The target is an Imm-5-like domain-containing protein from Erysipelothrix. Its binding site is formed mainly by two helices, one near each end of the chain, and adjoining loop residues.

Target sequence: MTDTELLESLLKEAPKHIVVMWAGDCLEHALTLCRYKDVHASASLKATRDWVEGTMATDEARKRALKAHERARELTKTEHVYLLRASGHAAGTTQVKAHGIQCADYALKAVQVGKRSKRSIERKWQLDTLSNYLDKKTS

Starting binder, a nanobody (VHH): QLQLVESGGGLVQAGGSLRLSCTASGSTFLMGWFRQGPGKEREFVASIFLKNGVTYYVDSVKGRFTISRDNAKNTLYLQMNSLKSEDTAVYYCAALAADNDDEELHWGKGTRVTVSS

Numbering runs sequentially along each chain, with no antibody scheme. Every structure and binding outcome here comes from computation, not experiment. Each candidate is made from, and compared with, the best design so far, called the incumbent.

Problem: What does the binder substitution V54Y do?

Solution: V54Y is a predicted loss. Val54 rests against target Leu134 and Asp135, whereas the tyrosine candidate cannot be placed reliably. The ring may be too bulky for this edge of the site.

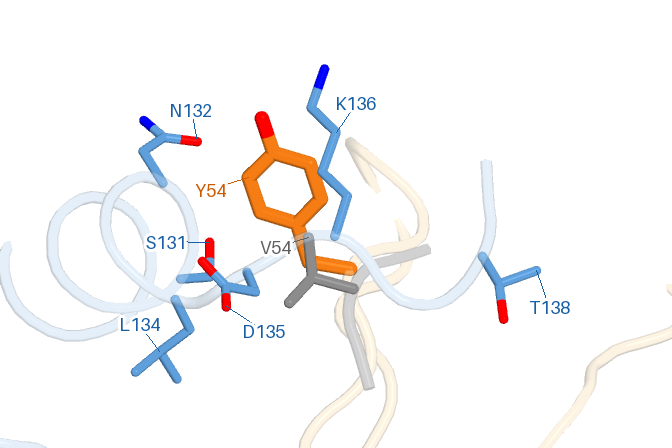
V54Y, with the old side chain gray, the new one orange, and target residues including Leu134 and Asp135 blue. These views use one predicted model apiece and draw its polar contacts as dashes; the text goes by what most predictions agree on, which may be fewer bonds.

Problem: How does F49Q compare with the incumbent?

Solution: Predicted binding is reduced. Phe49 lies against target Leu127 and Ser131, and with glutamine the binding mode is uncertain. A flexible, polar side chain probably covers the leucine poorly.

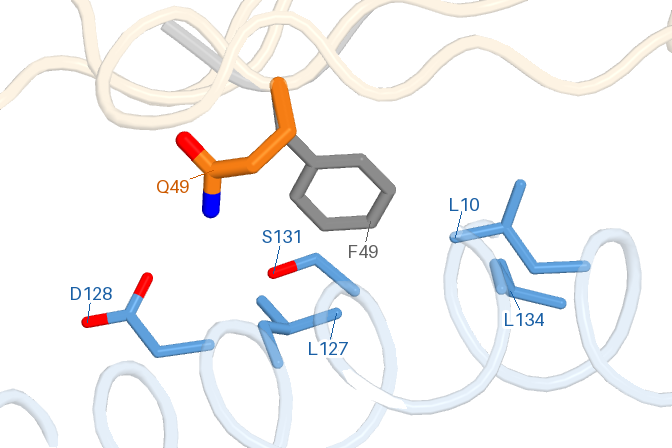
F49Q laid onto the incumbent's pose, near target Leu10, Leu127 and Ser131.

Problem: Does N52L help or hurt?

Solution: This candidate is less likely to bind, by the model. Asn52 hydrogen-bonds to target Ser131 and Asn132. Leucine's side chain cannot, which may explain why no dependable complex emerges.

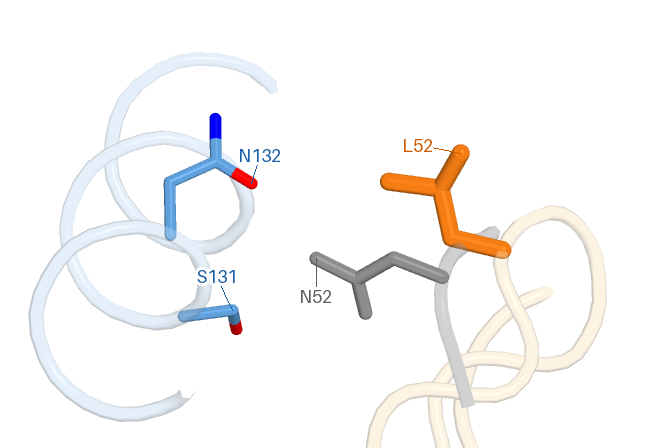
N52L beside target Ser131 and Asn132.

Problem: What follows from F29Q?

Solution: It brings a predicted loss. Phe29 nestles against target Lys124 and Leu127, while the glutamine candidate has no clear placement. The leucine and the lysine's hydrocarbon stem probably prefer a nonpolar partner.

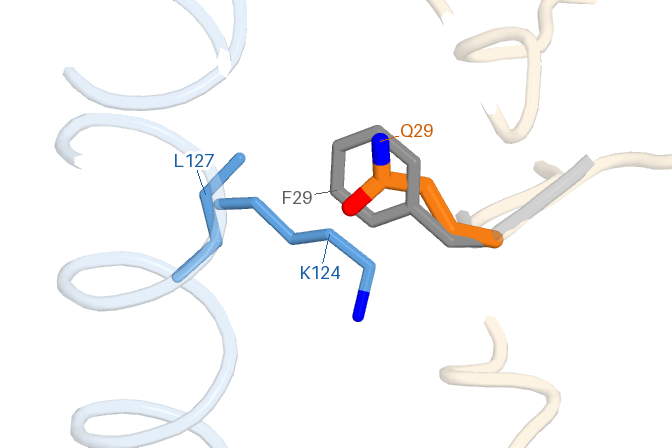
F29Q overlaid on the incumbent's pose, with target Lys124 and Leu127.

Problem: How does L105Y fare?

Solution: L105Y reduces predicted binding. Leu105 touches target Met1 and Leu6, and its backbone hydrogen-bonds to that of Met1. Tyrosine leaves the pose in doubt, perhaps because a ring crowds this close approach.

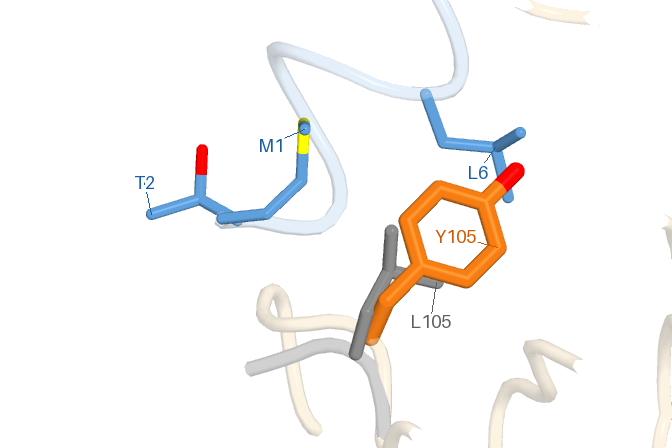
L105Y on the incumbent's pose, near target Met1, Thr2 and Leu6.

Problem: What is the effect of L105F?

Solution: L105F is a predicted loss, with no reliable pose to replace leucine's contacts with target Met1 and Leu6. Phenylalanine lacks tyrosine's hydroxyl, so that group alone is unlikely to explain the previous result.

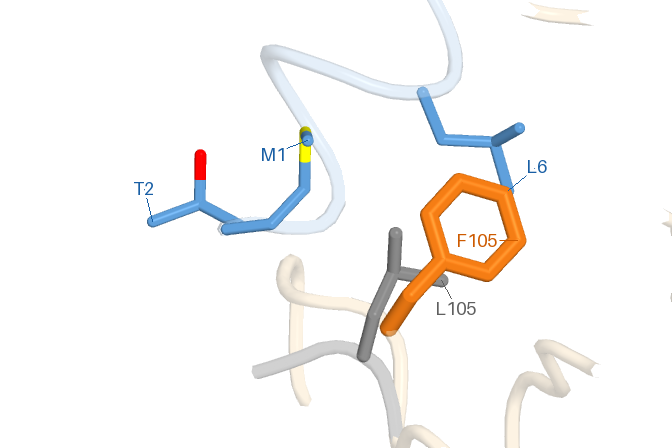
L105F on the incumbent's pose, near target Met1, Thr2 and Leu6.

Problem: Where does L105W rank?

Solution: Predicted binding is reduced, and the complex is again uncertain. All three aromatic residues fall behind leucine, suggesting that the target surface at Met1 and Leu6 suits a smaller, aliphatic side chain.

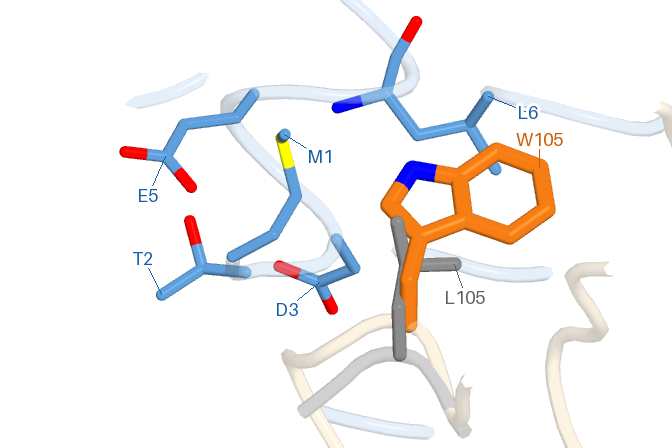
L105W superimposed on the incumbent's pose, with target Met1, Glu5 and Leu6.

Problem: What does the charge reversal E103R do?

Solution: Predicted binding is essentially unchanged, so the incumbent stays. Glu103 forms a salt bridge with target Arg119 but sits near the negative target Asp3. Arginine keeps the backbone hydrogen bond to Asp3 and still touches Arg119, now a like charge. Elsewhere, binder Phe49 gains target Leu134 and binder Leu30 loses target Leu127. Either charge meets one repelling neighbour, so the effects may cancel.

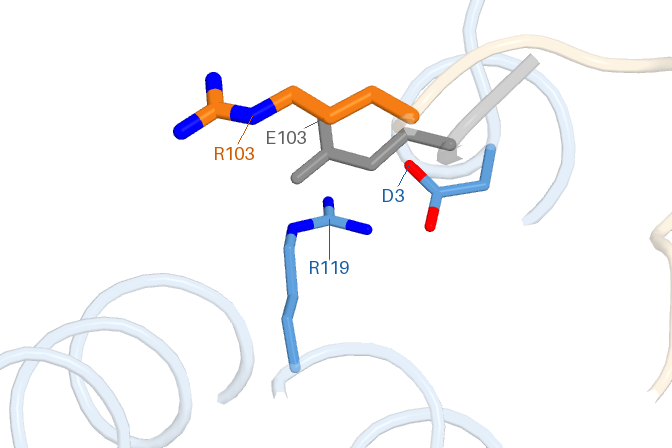
E103R with target Asp3 and Arg119.

Problem: Is F29E more or less likely to bind?

Solution: Less likely, by the model. The ring's contacts with target Lys124 and Leu127 give way to an uncertain pose. Any attraction to the lysine apparently cannot replace nonpolar packing.

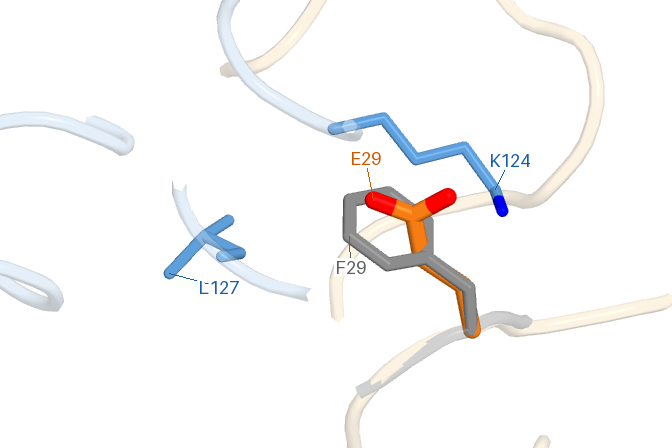
F29E laid onto the incumbent's pose, beside target Lys124 and Leu127.

Problem: What happens with K51Y?

Solution: The outcome is a predicted loss. Lys51 only grazes target Asp128, and the tyrosine candidate has no trustworthy placement. So faint a contact explains little, though a positive charge near the aspartate may matter.

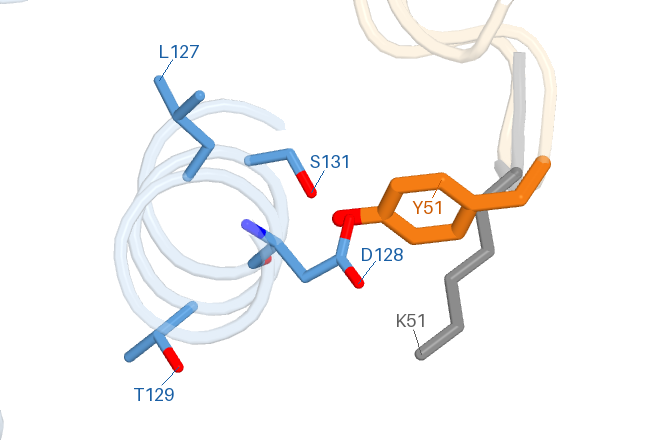
K51Y on the incumbent's pose, near target Leu127, Asp128 and Ser131.

Problem: How does F29D compare?

Solution: F29D reduces predicted binding and leaves the pose unresolved. Like glutamine and glutamate, aspartate is probably too polar to stand in for a ring against target Lys124 and Leu127.

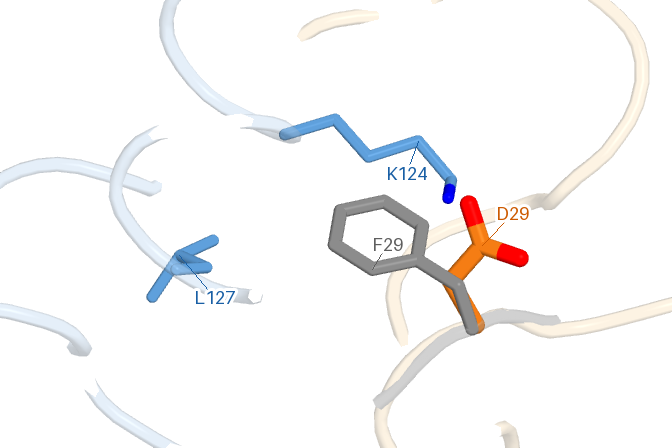
F29D overlaid on the incumbent's pose, with target Lys124 and Leu127.

Problem: What follows from K51R?

Solution: K51R is a large predicted gain and becomes the incumbent. Where lysine hardly reaches target Asp128, Arg51 lies against it, forms a salt bridge with it and hydrogen-bonds to target Asn132. Arginine's longer reach and broad guanidinium group plausibly let it serve both partners. Binder Phe29 also picks up target Asp128, while binder Leu30 loses target Leu127.

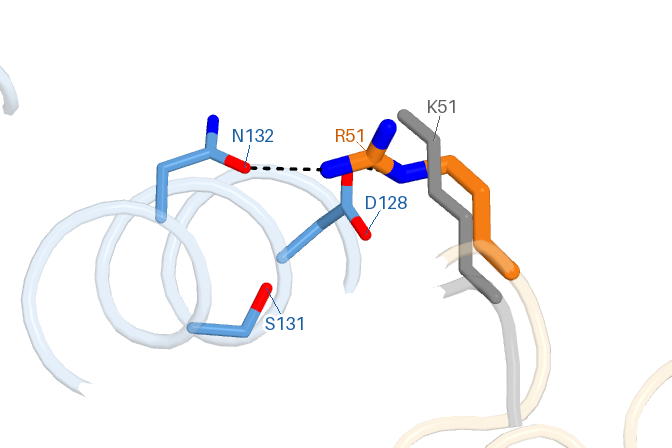
K51R with target Asp128, Ser131 and Asn132.

Problem: With Arg51 in place, how does N52V fare?

Solution: Predicted binding is greatly reduced. Valine's side chain cannot reproduce asparagine's hydrogen bonds to target Ser131 and Asn132, and no convincing complex appears. Together with N52L, this suggests that the position needs a polar group.

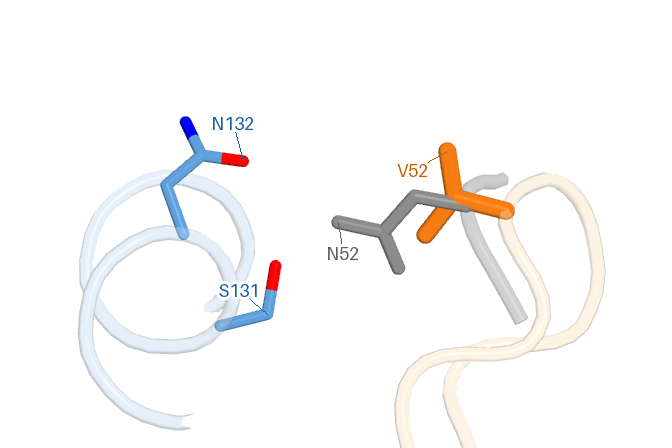
N52V on the incumbent's pose, beside target Ser131 and Asn132.

Problem: Does L30I help or hurt?

Solution: L30I improves predicted binding and is carried forward. Leu30 touches only target Leu6, whereas Ile30 reaches both Leu6 and Leu127. In another binder loop, the backbones of Asp99 and Asn100 gain hydrogen bonds to target Lys124 and Ser120, respectively. Asn100 also meets target Ile121, and binder Asp101 loses its bond to Ser120. The benefit may come from the altered branching, the new loop contacts, or both.

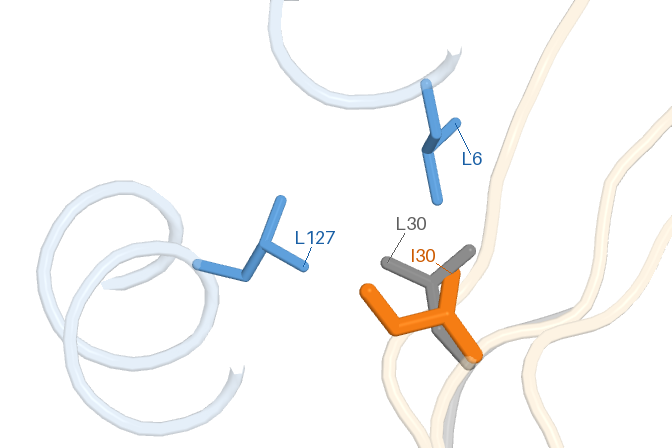
L30I with target Leu6 and Leu127.

Problem: What is the effect of F49Y?

Solution: It causes a large predicted loss. Phe49 sits against target Leu127 and Ser131, and adding a single hydroxyl makes the pose unreliable. There may be no room or bonding partner for it.

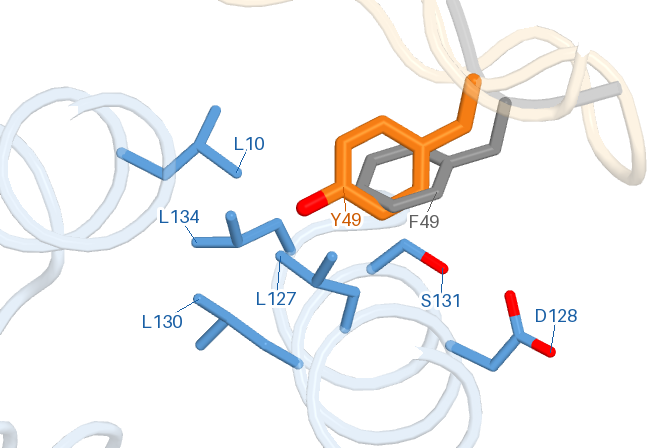
F49Y among target Leu10, Leu127, Leu130, Ser131 and Leu134.

Problem: Where does F49I rank?

Solution: This candidate is far less likely to bind, by the model, and cannot be positioned with confidence. Isoleucine is nonpolar too, so the fit against target Leu127 and Ser131 seems to depend on phenylalanine's flat shape as well.

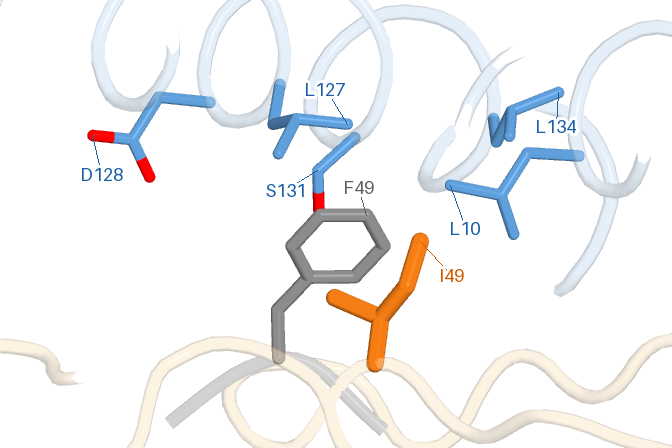
F49I near target Leu10, Leu127 and Ser131.

Problem: What happens with Y56Q?

Solution: Y56Q gives a predicted gain and joins the incumbent. Tyr56 contacts target Leu10, Glu13 and Leu134 and hydrogen-bonds to the target backbone at Glu13 and Ala14. Gln56 keeps both leucine contacts and bonds to the backbone of Leu10 instead. The slimmer amide may fit better here, even though binder Ile30 loses target Leu127, and binder Glu103 loses its backbone bond to target Asp3 and its packing against target Arg119.

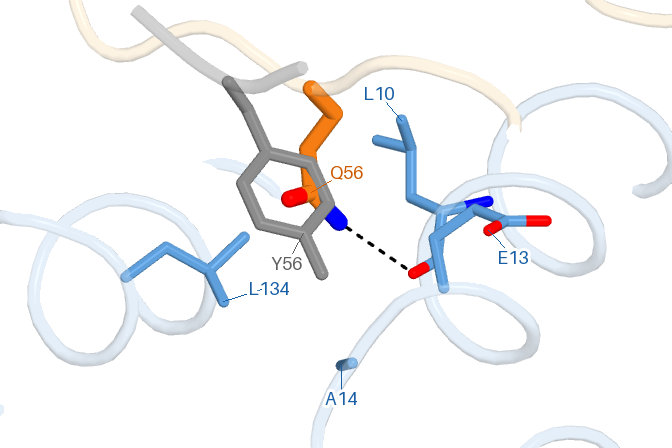
Y56Q with target Leu10, Glu13, Ala14 and Leu134.

Problem: How does A97P compare with the incumbent?

Solution: Predicted binding is reduced, so alanine stays. Both residues make a backbone hydrogen bond to target Lys124, but with proline, binder Asp99 loses its own bond to Lys124, and binder Asn100 its contacts with target Ser120 and Ile121. Binder Ile30, Asp101 and Glu103 regain contacts with target Leu127, Ser120 and Asp3, respectively. Proline's rigid ring may push the loop into a less favorable arrangement.

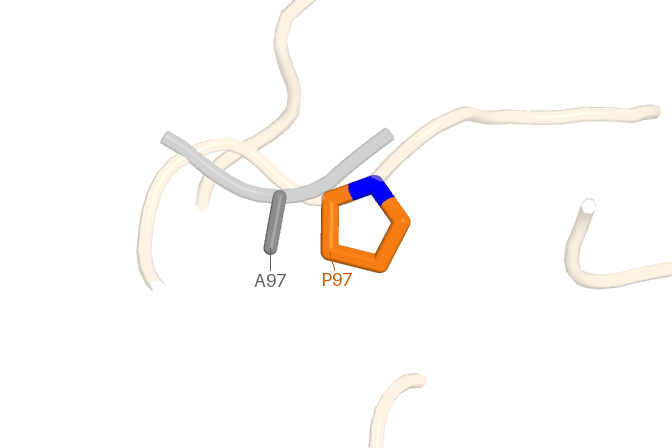
A97P, with no target residue close enough to be drawn.

The best design overall is L30I+K51R+Y56Q, which has a confidently modelled interface and shows a large predicted gain over the start.

Its sequence: QLQLVESGGGLVQAGGSLRLSCTASGSTFIMGWFRQGPGKEREFVASIFLRNGVTQYVDSVKGRFTISRDNAKNTLYLQMNSLKSEDTAVYYCAALAADNDDEELHWGKGTRVTVSS

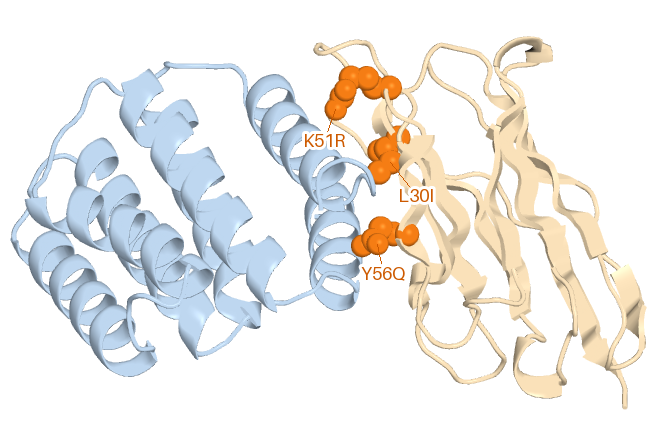
The whole final complex, with the target pale blue, the binder pale orange and the side chains of L30I+K51R+Y56Q as orange spheres.

Against this target, the predictions favor a closely fitted nonpolar core. On the binder, that means Phe29 against target Lys124 and Leu127, Phe49 against target Leu10, Leu127 and Ser131, and aliphatic Ile30 and Leu105 against target Leu6. Compact Val54 suits the edge at target Leu134. Binder Phe34 and Phe44 also cover the target's first helix, although no candidate tests them.

Around that core, the predictions favor well-placed polar groups: Arg51 for target Asp128 and Asn132, Asn52 for target Ser131, and Gln56 for the backbone of target Leu10. Binder residues 97 to 100 offer backbone hydrogen bonds to target Ser120 and Lys124, while either charge seems tolerated at binder position 103. The binder substitutions predicted to be worth avoiding are polar or acidic residues at 29, even close relatives of phenylalanine at 49, nonpolar residues at 52, tyrosine at 51 or 54, aromatic rings at 105 and proline at 97.